# Sequence changes in a nanobody directed at a plasmid stabilization protein

Target, a plasmid stabilization protein from Pseudomonadota: MKLSYEFNPIAEIELEQAVEYYESLLPGKGQELLDVAEEAIDFICTHPEASECRRGNIRSKVLLPAHRWHYTIHYRIKGEMILILAFAHQKQQPYYWLSRQ

Starting nanobody (VHH), numbered, like the target, sequentially along the chain shown: QVQLVESGGGLVQAGGTLKLSCAASGSISSFFSLAWYRQAPGKQRELVASIQSSGYEYYADSVKGRFTISKDNAENTLYLRMNSLKPEDTAVYYCKASSGSGGKLSFYWGQGTQVTVSS

A model of the two together, with the target as the first chain:
């Protein structure tokens, strides 16, 4: 059974800005990132506990392939829902999103 | 496929109240997020408030306590009630809806409504 999900508003902005950035570099590249993000979110919602839990109840899913995309989705399981806390570029300061809910 | 149309903007004196509406062409109950953004001339667009499908509400610090976001699923309309308006609230206000239906992320934006707050 696939869980539903929501984004923290800042995480949603992070995803949109990343998509817009890549689309500005090459038409279609932003859509490629969006497709990859959709696949990662689908995996998270289908297998919510498959990703490693590194800090409290927060889990992380690296976007694949990792040599092309340098983003990690940080999320928690909140009841029967996934709350996406960050769409983080891997060069950002670790845990900059930790206060998000 | 979803169209969002903002209304309710206008000119108001400082201290005044406005209520913005955003009419959607389809059901708003299926969106995981509905939000208001604003953009003043020469500035970046910023989040003002959002309401999640769970009912959780987010507000920018600059509007907290003065603005209230709400929705009416039966009318497919998102609202922003703005009290104690200040000249710095002057901006074009945009409605946004976010969907994950069918495993596809879709972000819909309205065309905006102008709010002008005179001193």
């Amino acid at each position: 059974m696939k869980l539903s999900y929501e984004f923290n508003p800042i995480a949603e902005i992070e995803l949109e800005q990343a998509v817009e950035y890549y689309e500005s570099l090459l038409p279609g590249k932003g859509q490629e990132l969006l497709d990859v993000a959709e696949e990662a979110i689908d995996f998270i919602c289908t297998h919510p506990e498959a990703s490693e839990c590194r800090r409290g109840n927060i889990r992380s899913k690296v976007l694949l392939p990792a040599h092309r995309w340098h983003y990690t989705i940080h999320y928690r399981i909140k009841g029967e829902m996934i709350l996406i806390l960050a769409f983080a570029h891997q060069k950002q300061q670790p845990y900059y999103w930790l206060s998000r809910q | 496929q979803v169209q969002l149309v903002e209304s309710g903007g206008g000119l108001v004196q400082a201290g005044g109240t406005l209520k913005l509406s955003c009419a959607a062409s389809g059901s708003i109950s299926s969106f995981f997020s509905l939000a208001w953004y604003r953009q003043a001339p020469g500035k970046q667009r910023e989040l003002v408030a959002s309401i999640q499908s769970s009912g959780y509400e987010y507000y920018a610090d600059s509007v907290k306590g003065r603005f209230t976001i709400s929705k009416d699923n039966a009318e497919n309309t998102l609202y922003l009630r703005m009290n104690s308006l200040k000249p710095e609230d002057t901006a074009v206000y945009y409605c946004k809806a976010s969907s994950g239906s069918g495993g596809k992320l879709s972000f819909y934006w309205g065309q905006g409504t102008q709010v002008t707050v005179s001193s």

All structures and outcomes described here were computed by a structure prediction model; none was measured in a laboratory.

## The edge of CDR2 and the end of CDR3

The first round introduced Y56D in CDR2 of the starting design. Carrying Y56D, the binder was predicted to form an interaction with the target that matched that of the running best, which stayed as it was. Y56 had only brushed the target's Q101, whereas D56 formed a salt bridge with the target's K78. The opposite charges suit each other, but a single new pairing in place of a faint contact probably changed little overall.

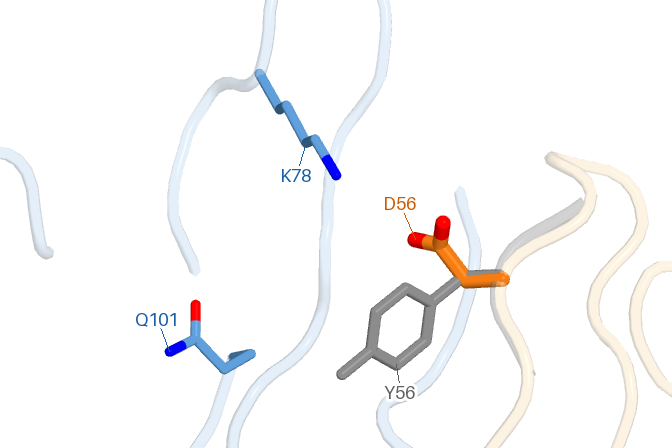
Close-up of Y56D, with the old side chain in gray, the new one in orange and the target's K78 and Q101 in blue. In every panel, a dashed line is a polar contact in that particular model; the discussion ignores those that don't recur across predictions.

The next round introduced L105I in CDR3. What L105I produced, where the target was concerned, was predicted to be tighter binding, and the substitution was carried forward. L105 had packed against the target's Y5, F7, L34 and E38, and its backbone had hydrogen-bonded to E38. I105 kept all of these except the contact with Y5. Elsewhere, the binder's S33 gained a hydrogen bond to E12, and W109 both hydrogen-bonded to and packed against E16. Isoleucine is as nonpolar as leucine, so the gain probably owed more to these added contacts than to residue 105 itself.

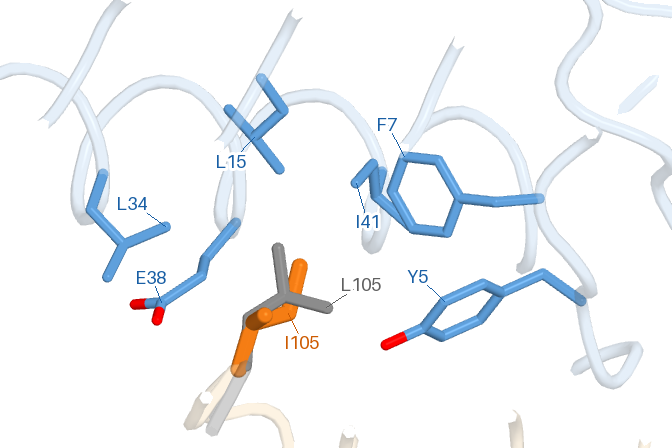
Close-up of L105I beside the target's Y5, F7, L15, L34, E38 and I41.

## CDR2 and the basic residues of CDR3

This round combined S50T + Q52D + Y58W in CDR2 with K96R in CDR3. The set was predicted to render the binder far less potent at binding the target than the running best, and it was dropped. Before the change, S50 had lightly touched P9, Q52 had lightly touched E6, F7 and P9, Y58 had packed against P9, and K96 had formed salt bridges with E12 and E16. The model could not place the new side chains reliably, so their contacts are unknown. Q52D may have contributed by bringing a negative charge towards E6, but the four effects were not separated.

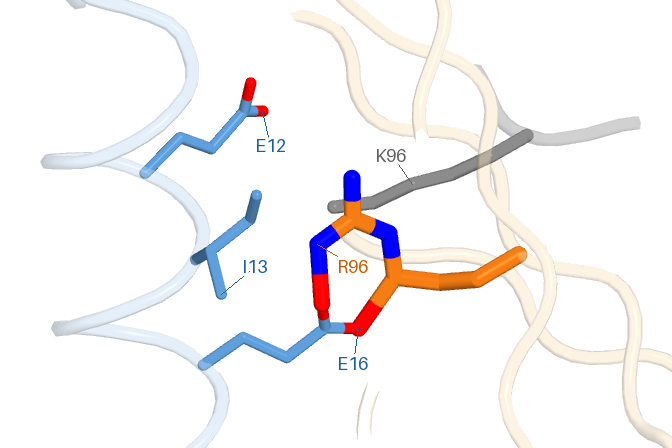
Close-up of K96R beside the target's E12, I13 and E16.

Y58V + K104H followed, one substitution in CDR2 and one in CDR3. Once the pair was introduced, the interaction between binder and target was predicted to weaken greatly, and the running best was kept. V58 still packed against P9, but H104 only grazed E38, where K104 had formed salt bridges with D35 and E38. Valine is smaller than tyrosine and lacks its ring, so it may have covered P9 less well. The round could not show how much each substitution contributed.

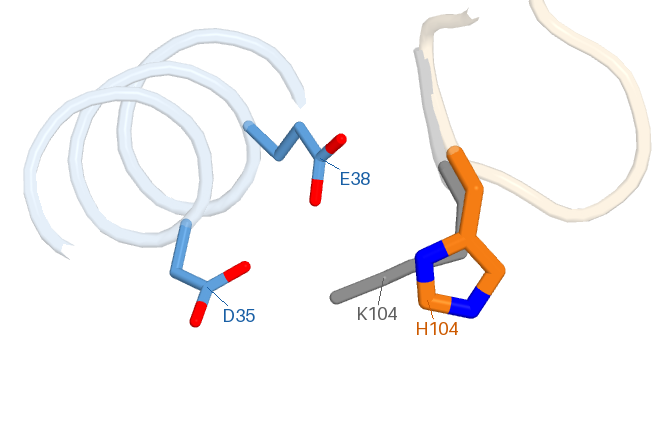
Close-up of K104H beside the target's D35 and E38.

The next round paired S54G in CDR2 with K96R in CDR3. Carrying S54G + K96R, the binder was predicted to form an interaction with the target far weaker than that of the running best, so neither substitution was kept. S54 had made hydrogen bonds to E6 through its backbone and its side chain; G54 had no steady contact. R96 preserved the salt bridges with E12 and E16 and also packed against E16. Y56 gained packing on P9, while F32 lost Y5 and S53 lost its hydrogen bond to E6. Glycine has no side chain with which to hydrogen-bond, and the weakened hold on E6 is a plausible cause, though not an isolated one.

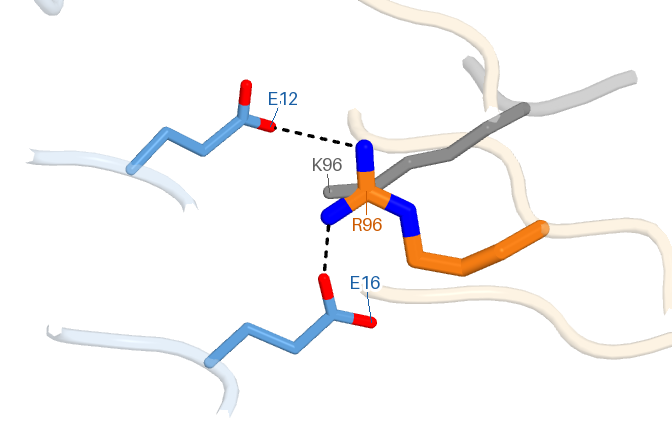
Close-up of K96R, modelled together with S54G, beside the target's E12 and E16.

## The CDR3 loop and Y58

G100L was tested alone, in the middle of CDR3. What G100L produced, where the target was concerned, was predicted to be much weaker binding, and G100 was retained. The glycine had made only a slight contact with the target's Y5, and the leucine could not be placed with confidence. The contacts therefore do not explain the result, although leucine's nonpolar bulk may have been poorly tolerated here.

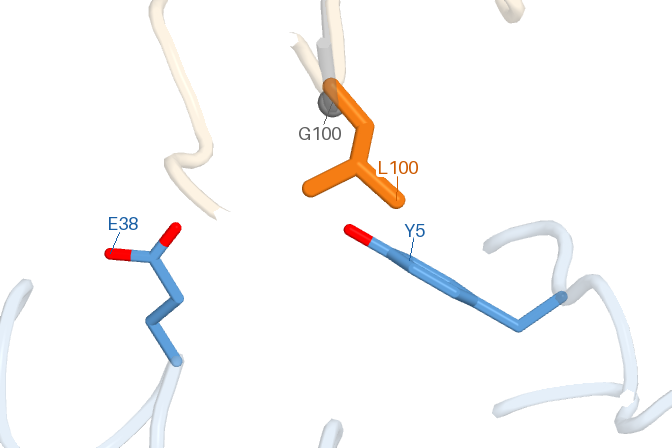
Close-up of G100L beside the target's Y5 and E38.

I105F + F107V then altered two nonpolar CDR3 residues. The pair was predicted to render the binder, relative to the running best, far less potent at binding the target, and it was set aside. I105 had packed against F7, L34 and E38, with a backbone hydrogen bond to E38, and F107 had packed against E12 and E16. No dependable arrangement emerged for the replacements. One side chain became larger and the other smaller, which may have upset the fit, but the round did not distinguish between them.

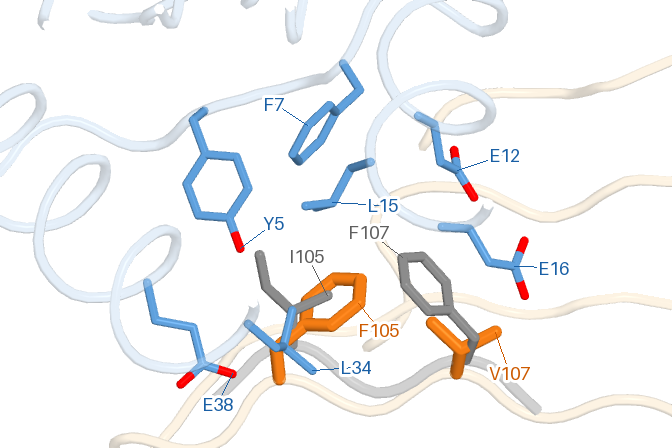
Close-up of I105F and F107V, laid onto the earlier design's pose, beside the target's Y5, F7, E12, L15, E16, L34 and E38.

Y58L returned to CDR2 as a single substitution. Once Y58L was introduced, the interaction between binder and target was predicted to weaken, and Y58 was kept. Both residues packed against P9, at the start of a target helix, so the listed contact did not change. Leucine lacks tyrosine's aromatic ring and hydroxyl, and that loss is a likely reason.

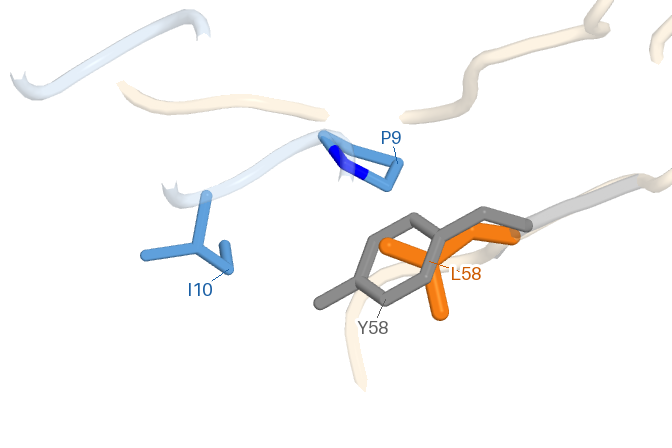
Close-up of Y58L beside the target's P9 and I10.

## CDR1 and CDR2 around E6 and F7

F32M in CDR1 was combined with S53A in CDR2. Carrying F32M + S53A, the binder was predicted to form a stronger interaction with the target than the running best did, and both substitutions were carried forward. M32 packed against Y5 and F7, as F32 had. A53 gave up the serine's hydrogen bond to E6 and kept only a light touch there. Nearby, Q52 came to pack against E6, and its side chain hydrogen-bonded to the backbone of F7, while Y56 packed against P9. These new contacts may have outweighed the one lost, but the two substitutions were not tested apart.

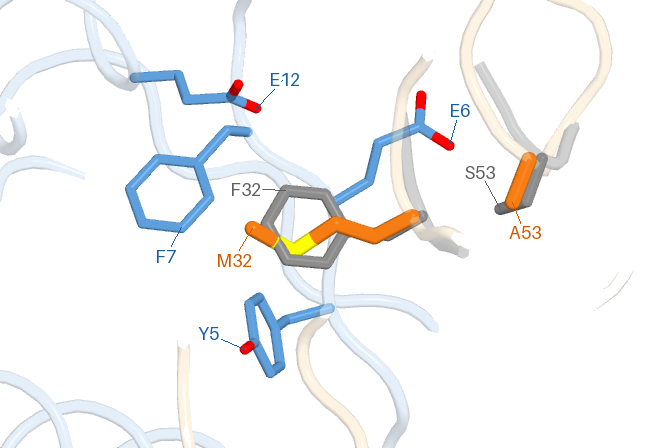
Close-up of F32M and S53A beside the target's Y5, E6, F7 and E12.

## CDR3 from residue 98 to residue 107

The next round changed four CDR3 positions at once: S98G + G100N + K104R + F107W. What the set produced, where the target was concerned, was predicted to be tighter binding, and all four substitutions were carried forward. N100 hydrogen-bonded to and packed against Y5, which G100 had merely grazed. W107 kept the phenylalanine's packing on E12, L15 and E16 and added a hydrogen bond to E12. R104 reproduced the lysine's salt bridges with D35 and E38, while G98 lost the serine's hydrogen bond to E12.

Other residues shifted too. M32 exchanged Y5 for E12, Q52 gained P9, K96 kept its salt bridge with E16 but lost the one with E12, and W109 stopped packing against E16. Tryptophan can both pack and hydrogen-bond, which suits a surface that mixes L15 with acidic residues, but no single substitution can be given the credit.

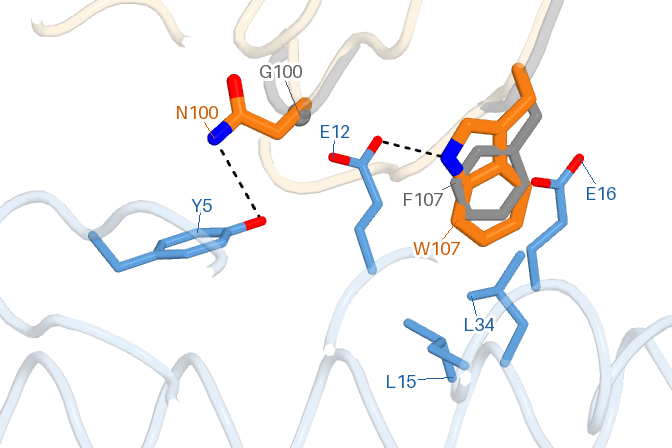
Close-up of F107W and G100N beside the target's Y5, E12, L15, E16 and L34.

## Residue 32 in CDR1

M32Y was tried alone. It was predicted to render the binder less potent at binding the target than the running best, and M32 stayed. Y32 still packed against F7 and E12 and added a hydrogen bond to E12. In the same model, however, S33 lost its hydrogen bond to E12, Q52 its packing on P9, and W107 its packing on E12. The tyrosine's added polar contact probably did not repay those losses.

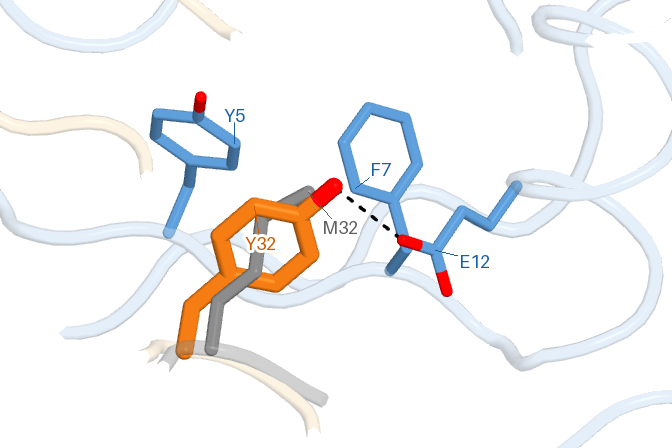
Close-up of M32Y beside the target's Y5, F7 and E12.

## Residues 56 and 107

Y56D was tested again, now together with W107F. Once Y56D + W107F were introduced, the interaction between binder and target was predicted to weaken, and the running best was left unchanged. Y56 had by now packed against P9 and Q101; D56 instead bridged to K78 and lay close to E6, which carries the same charge. F107 still packed against E12 and E16 but lost L15 and the hydrogen bond to E12.

L47 gained P9, K96 regained E12 and W109 regained its packing on E16, while M32 lost E12, Q52 lost P9 and Y58 lost I10. Phenylalanine's side chain cannot hydrogen-bond as tryptophan's can, which may have mattered, but the contributions of the two substitutions remain entangled.

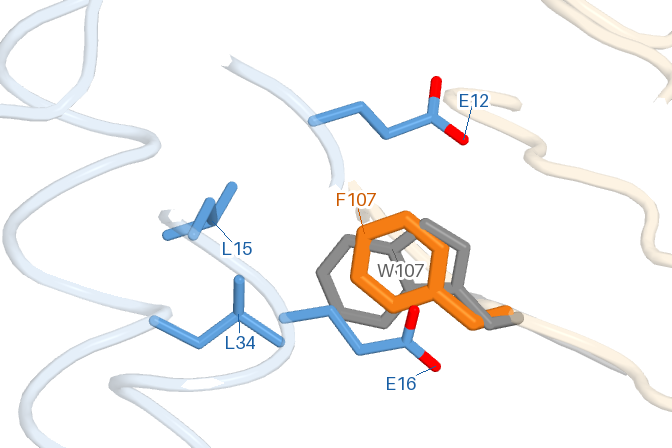
Close-up of W107F beside the target's E12, L15, E16 and L34.

Y56F then tested the same CDR2 position alone. Carrying Y56F, the binder was predicted to form an interaction with the target that matched that of the running best, and Y56 was retained. Both side chains packed against P9 and Q101. The aromatic ring, common to both, probably supplied most of what this position offered.

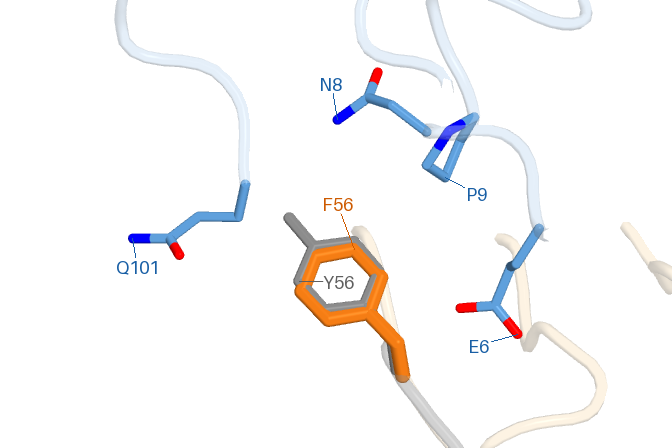
Close-up of Y56F beside the target's E6, N8, P9 and Q101.

## Residue 104 and the acidic pair D35 and E38

A53S + R104K reversed two earlier substitutions. What the pair produced, where the target was concerned, was predicted to be unaltered binding, and the running best stood. S53, like A53, touched E6 only lightly. K104 kept the salt bridge with E38 but lost the one with D35, along with the packing on E38. Lysine and arginine are both positively charged, which probably explains why so little changed.

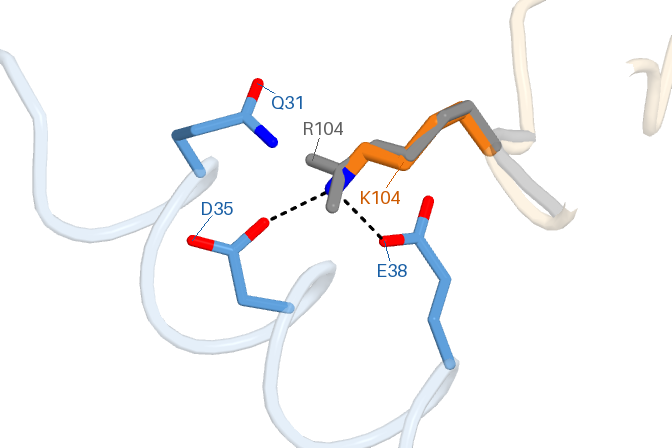
Close-up of R104K beside the target's Q31, D35 and E38.

R104L removed the charge altogether. It was predicted to render the binder, relative to the running best, equally potent at binding the target, and R104 was kept. L104 only skimmed E38, and both salt bridges were gone. This suggests that the exposed charge pairs added little to the predicted binding.

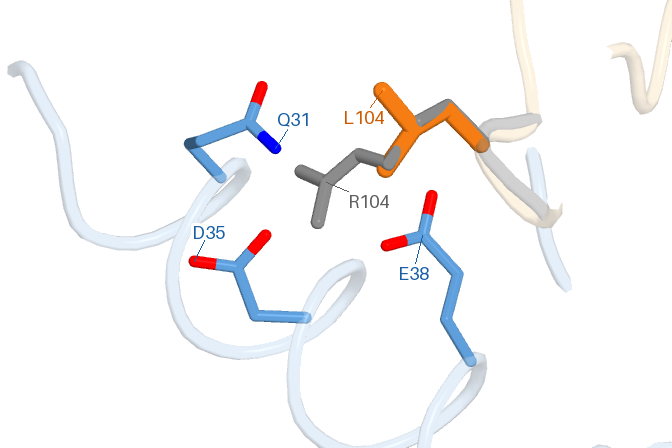
Close-up of R104L beside the target's Q31, D35 and E38.

## Across CDR1, CDR2 and CDR3

The next round combined S33Y + A53V + Y58F + N100K. Once these were introduced, the interaction between binder and target was predicted to weaken greatly, and none was kept. S33 had hydrogen-bonded to E12, A53 had lightly touched E6, Y58 had packed against P9 and I10, and N100 had hydrogen-bonded to and packed against Y5. The model offered no trustworthy position for any replacement. Tyrosine is much larger than serine and may have crowded position 33, but the cause cannot be assigned.

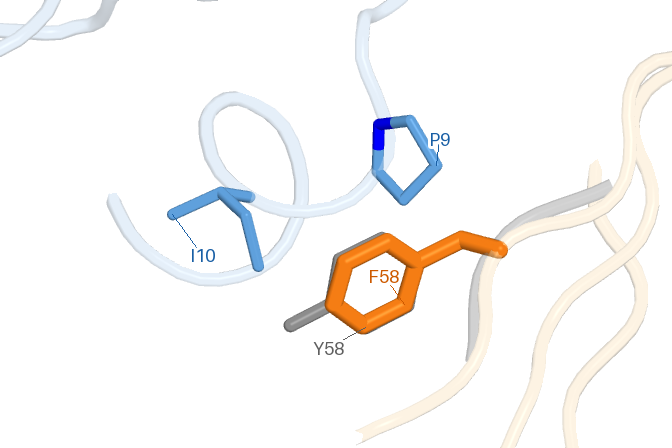
Close-up of Y58F, laid onto the earlier design's pose, beside the target's P9 and I10.

S54D was tested alone in CDR2. Carrying S54D, the binder was predicted to form a weaker interaction with the target than the running best did, and S54 was retained. The serine's backbone and side-chain hydrogen bonds to E6 disappeared. D54 packed against E6 instead, and Q52 lost its own packing there. Two negative charges in close proximity probably repelled each other.

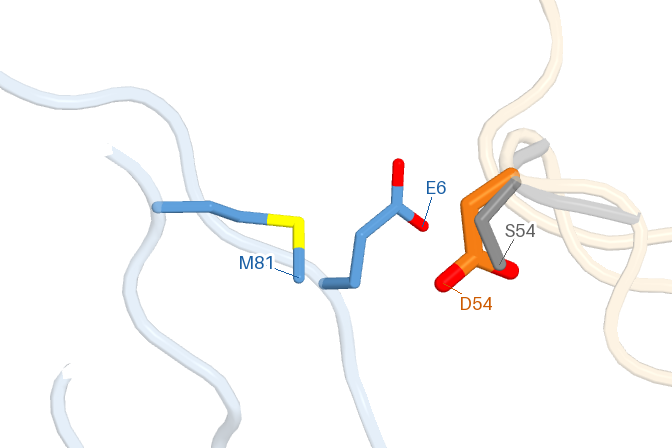
Close-up of S54D beside the target's E6 and M81.

Q52F + Y58F in CDR2 were then combined with R104L + I105V in CDR3. What the set produced, where the target was concerned, was predicted to be much weaker binding, and the running best was retained. The new contacts could not be modelled with confidence. R104L alone had been neutral, so the cause probably lay in the other three or in the combination. Phenylalanine cannot replace the hydrogen bond from Q52's side chain to the backbone of F7, which is one possible factor.

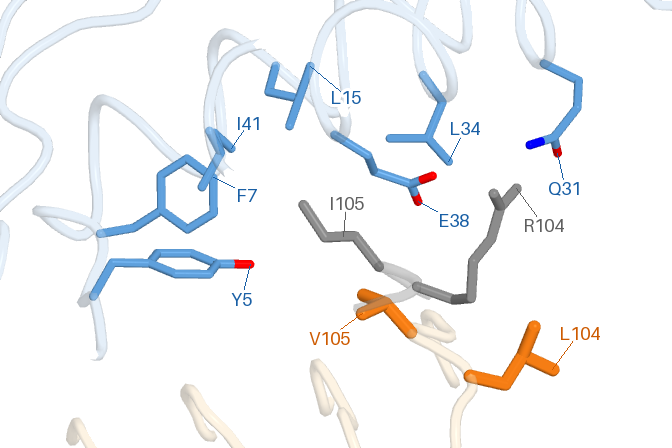
Close-up of I105V and R104L, laid onto the earlier design's pose, beside the target's Y5, F7, L15, Q31, L34, E38 and I41.

## The final complex

The best design overall was the one carrying L105I, F32M + S53A and S98G + G100N + K104R + F107W. It was predicted to bind far more strongly than the starting nanobody, and its interface was modelled with confidence.

Final nanobody: QVQLVESGGGLVQAGGTLKLSCAASGSISSFMSLAWYRQAPGKQRELVASIQASGYEYYADSVKGRFTISKDNAENTLYLRMNSLKPEDTAVYYCKAGSNSGGRISWYWGQGTQVTVSS

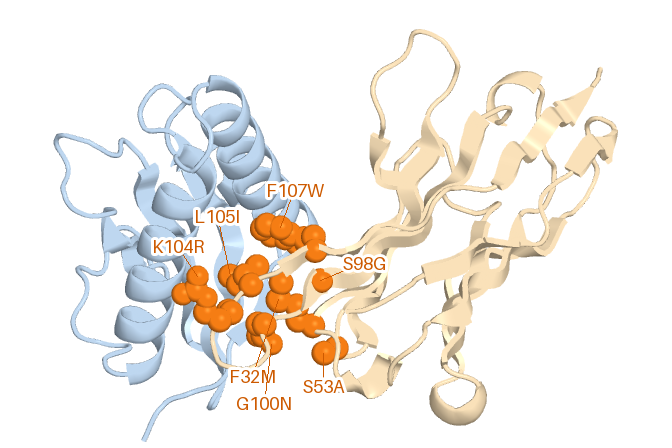
The whole final complex, with the target in pale blue, the binder in pale orange and the side chains that differ from the start as orange spheres.

## What this target wants from a binder

The predictions favored nonpolar and aromatic side chains set among hydrogen bonds to the target's acidic residues. At position 105, isoleucine against F7, L34 and E38 was preferred to leucine; phenylalanine and valine appeared only in combinations that fared far worse. At 107, tryptophan served E12, L15 and E16 well, although its advantage over phenylalanine was never isolated. Tyrosine suited 58, beside P9 and I10: leucine alone was worse, while valine and phenylalanine were tested only alongside other changes.

Near E6, the predictions favored a small hydrogen-bonding serine at 54 and disfavored aspartate there. Glutamine at 52 reached both E6 and the backbone of F7, and its replacements failed only in combinations. Methionine at 32 was preferred to tyrosine, whereas its benefit over phenylalanine remained tied to S53A. An aromatic ring at 56 was suitable, with or without the hydroxyl.

Position 104 was tolerant, since arginine and leucine were predicted to perform alike. Position 100 accepted asparagine as part of a favorable set but not leucine. A basic residue at 96 matched the charge of E16, though lysine and arginine were never compared alone. The clearest things to avoid were a negative charge at 54, beside E6, and leucine at 58 or 100.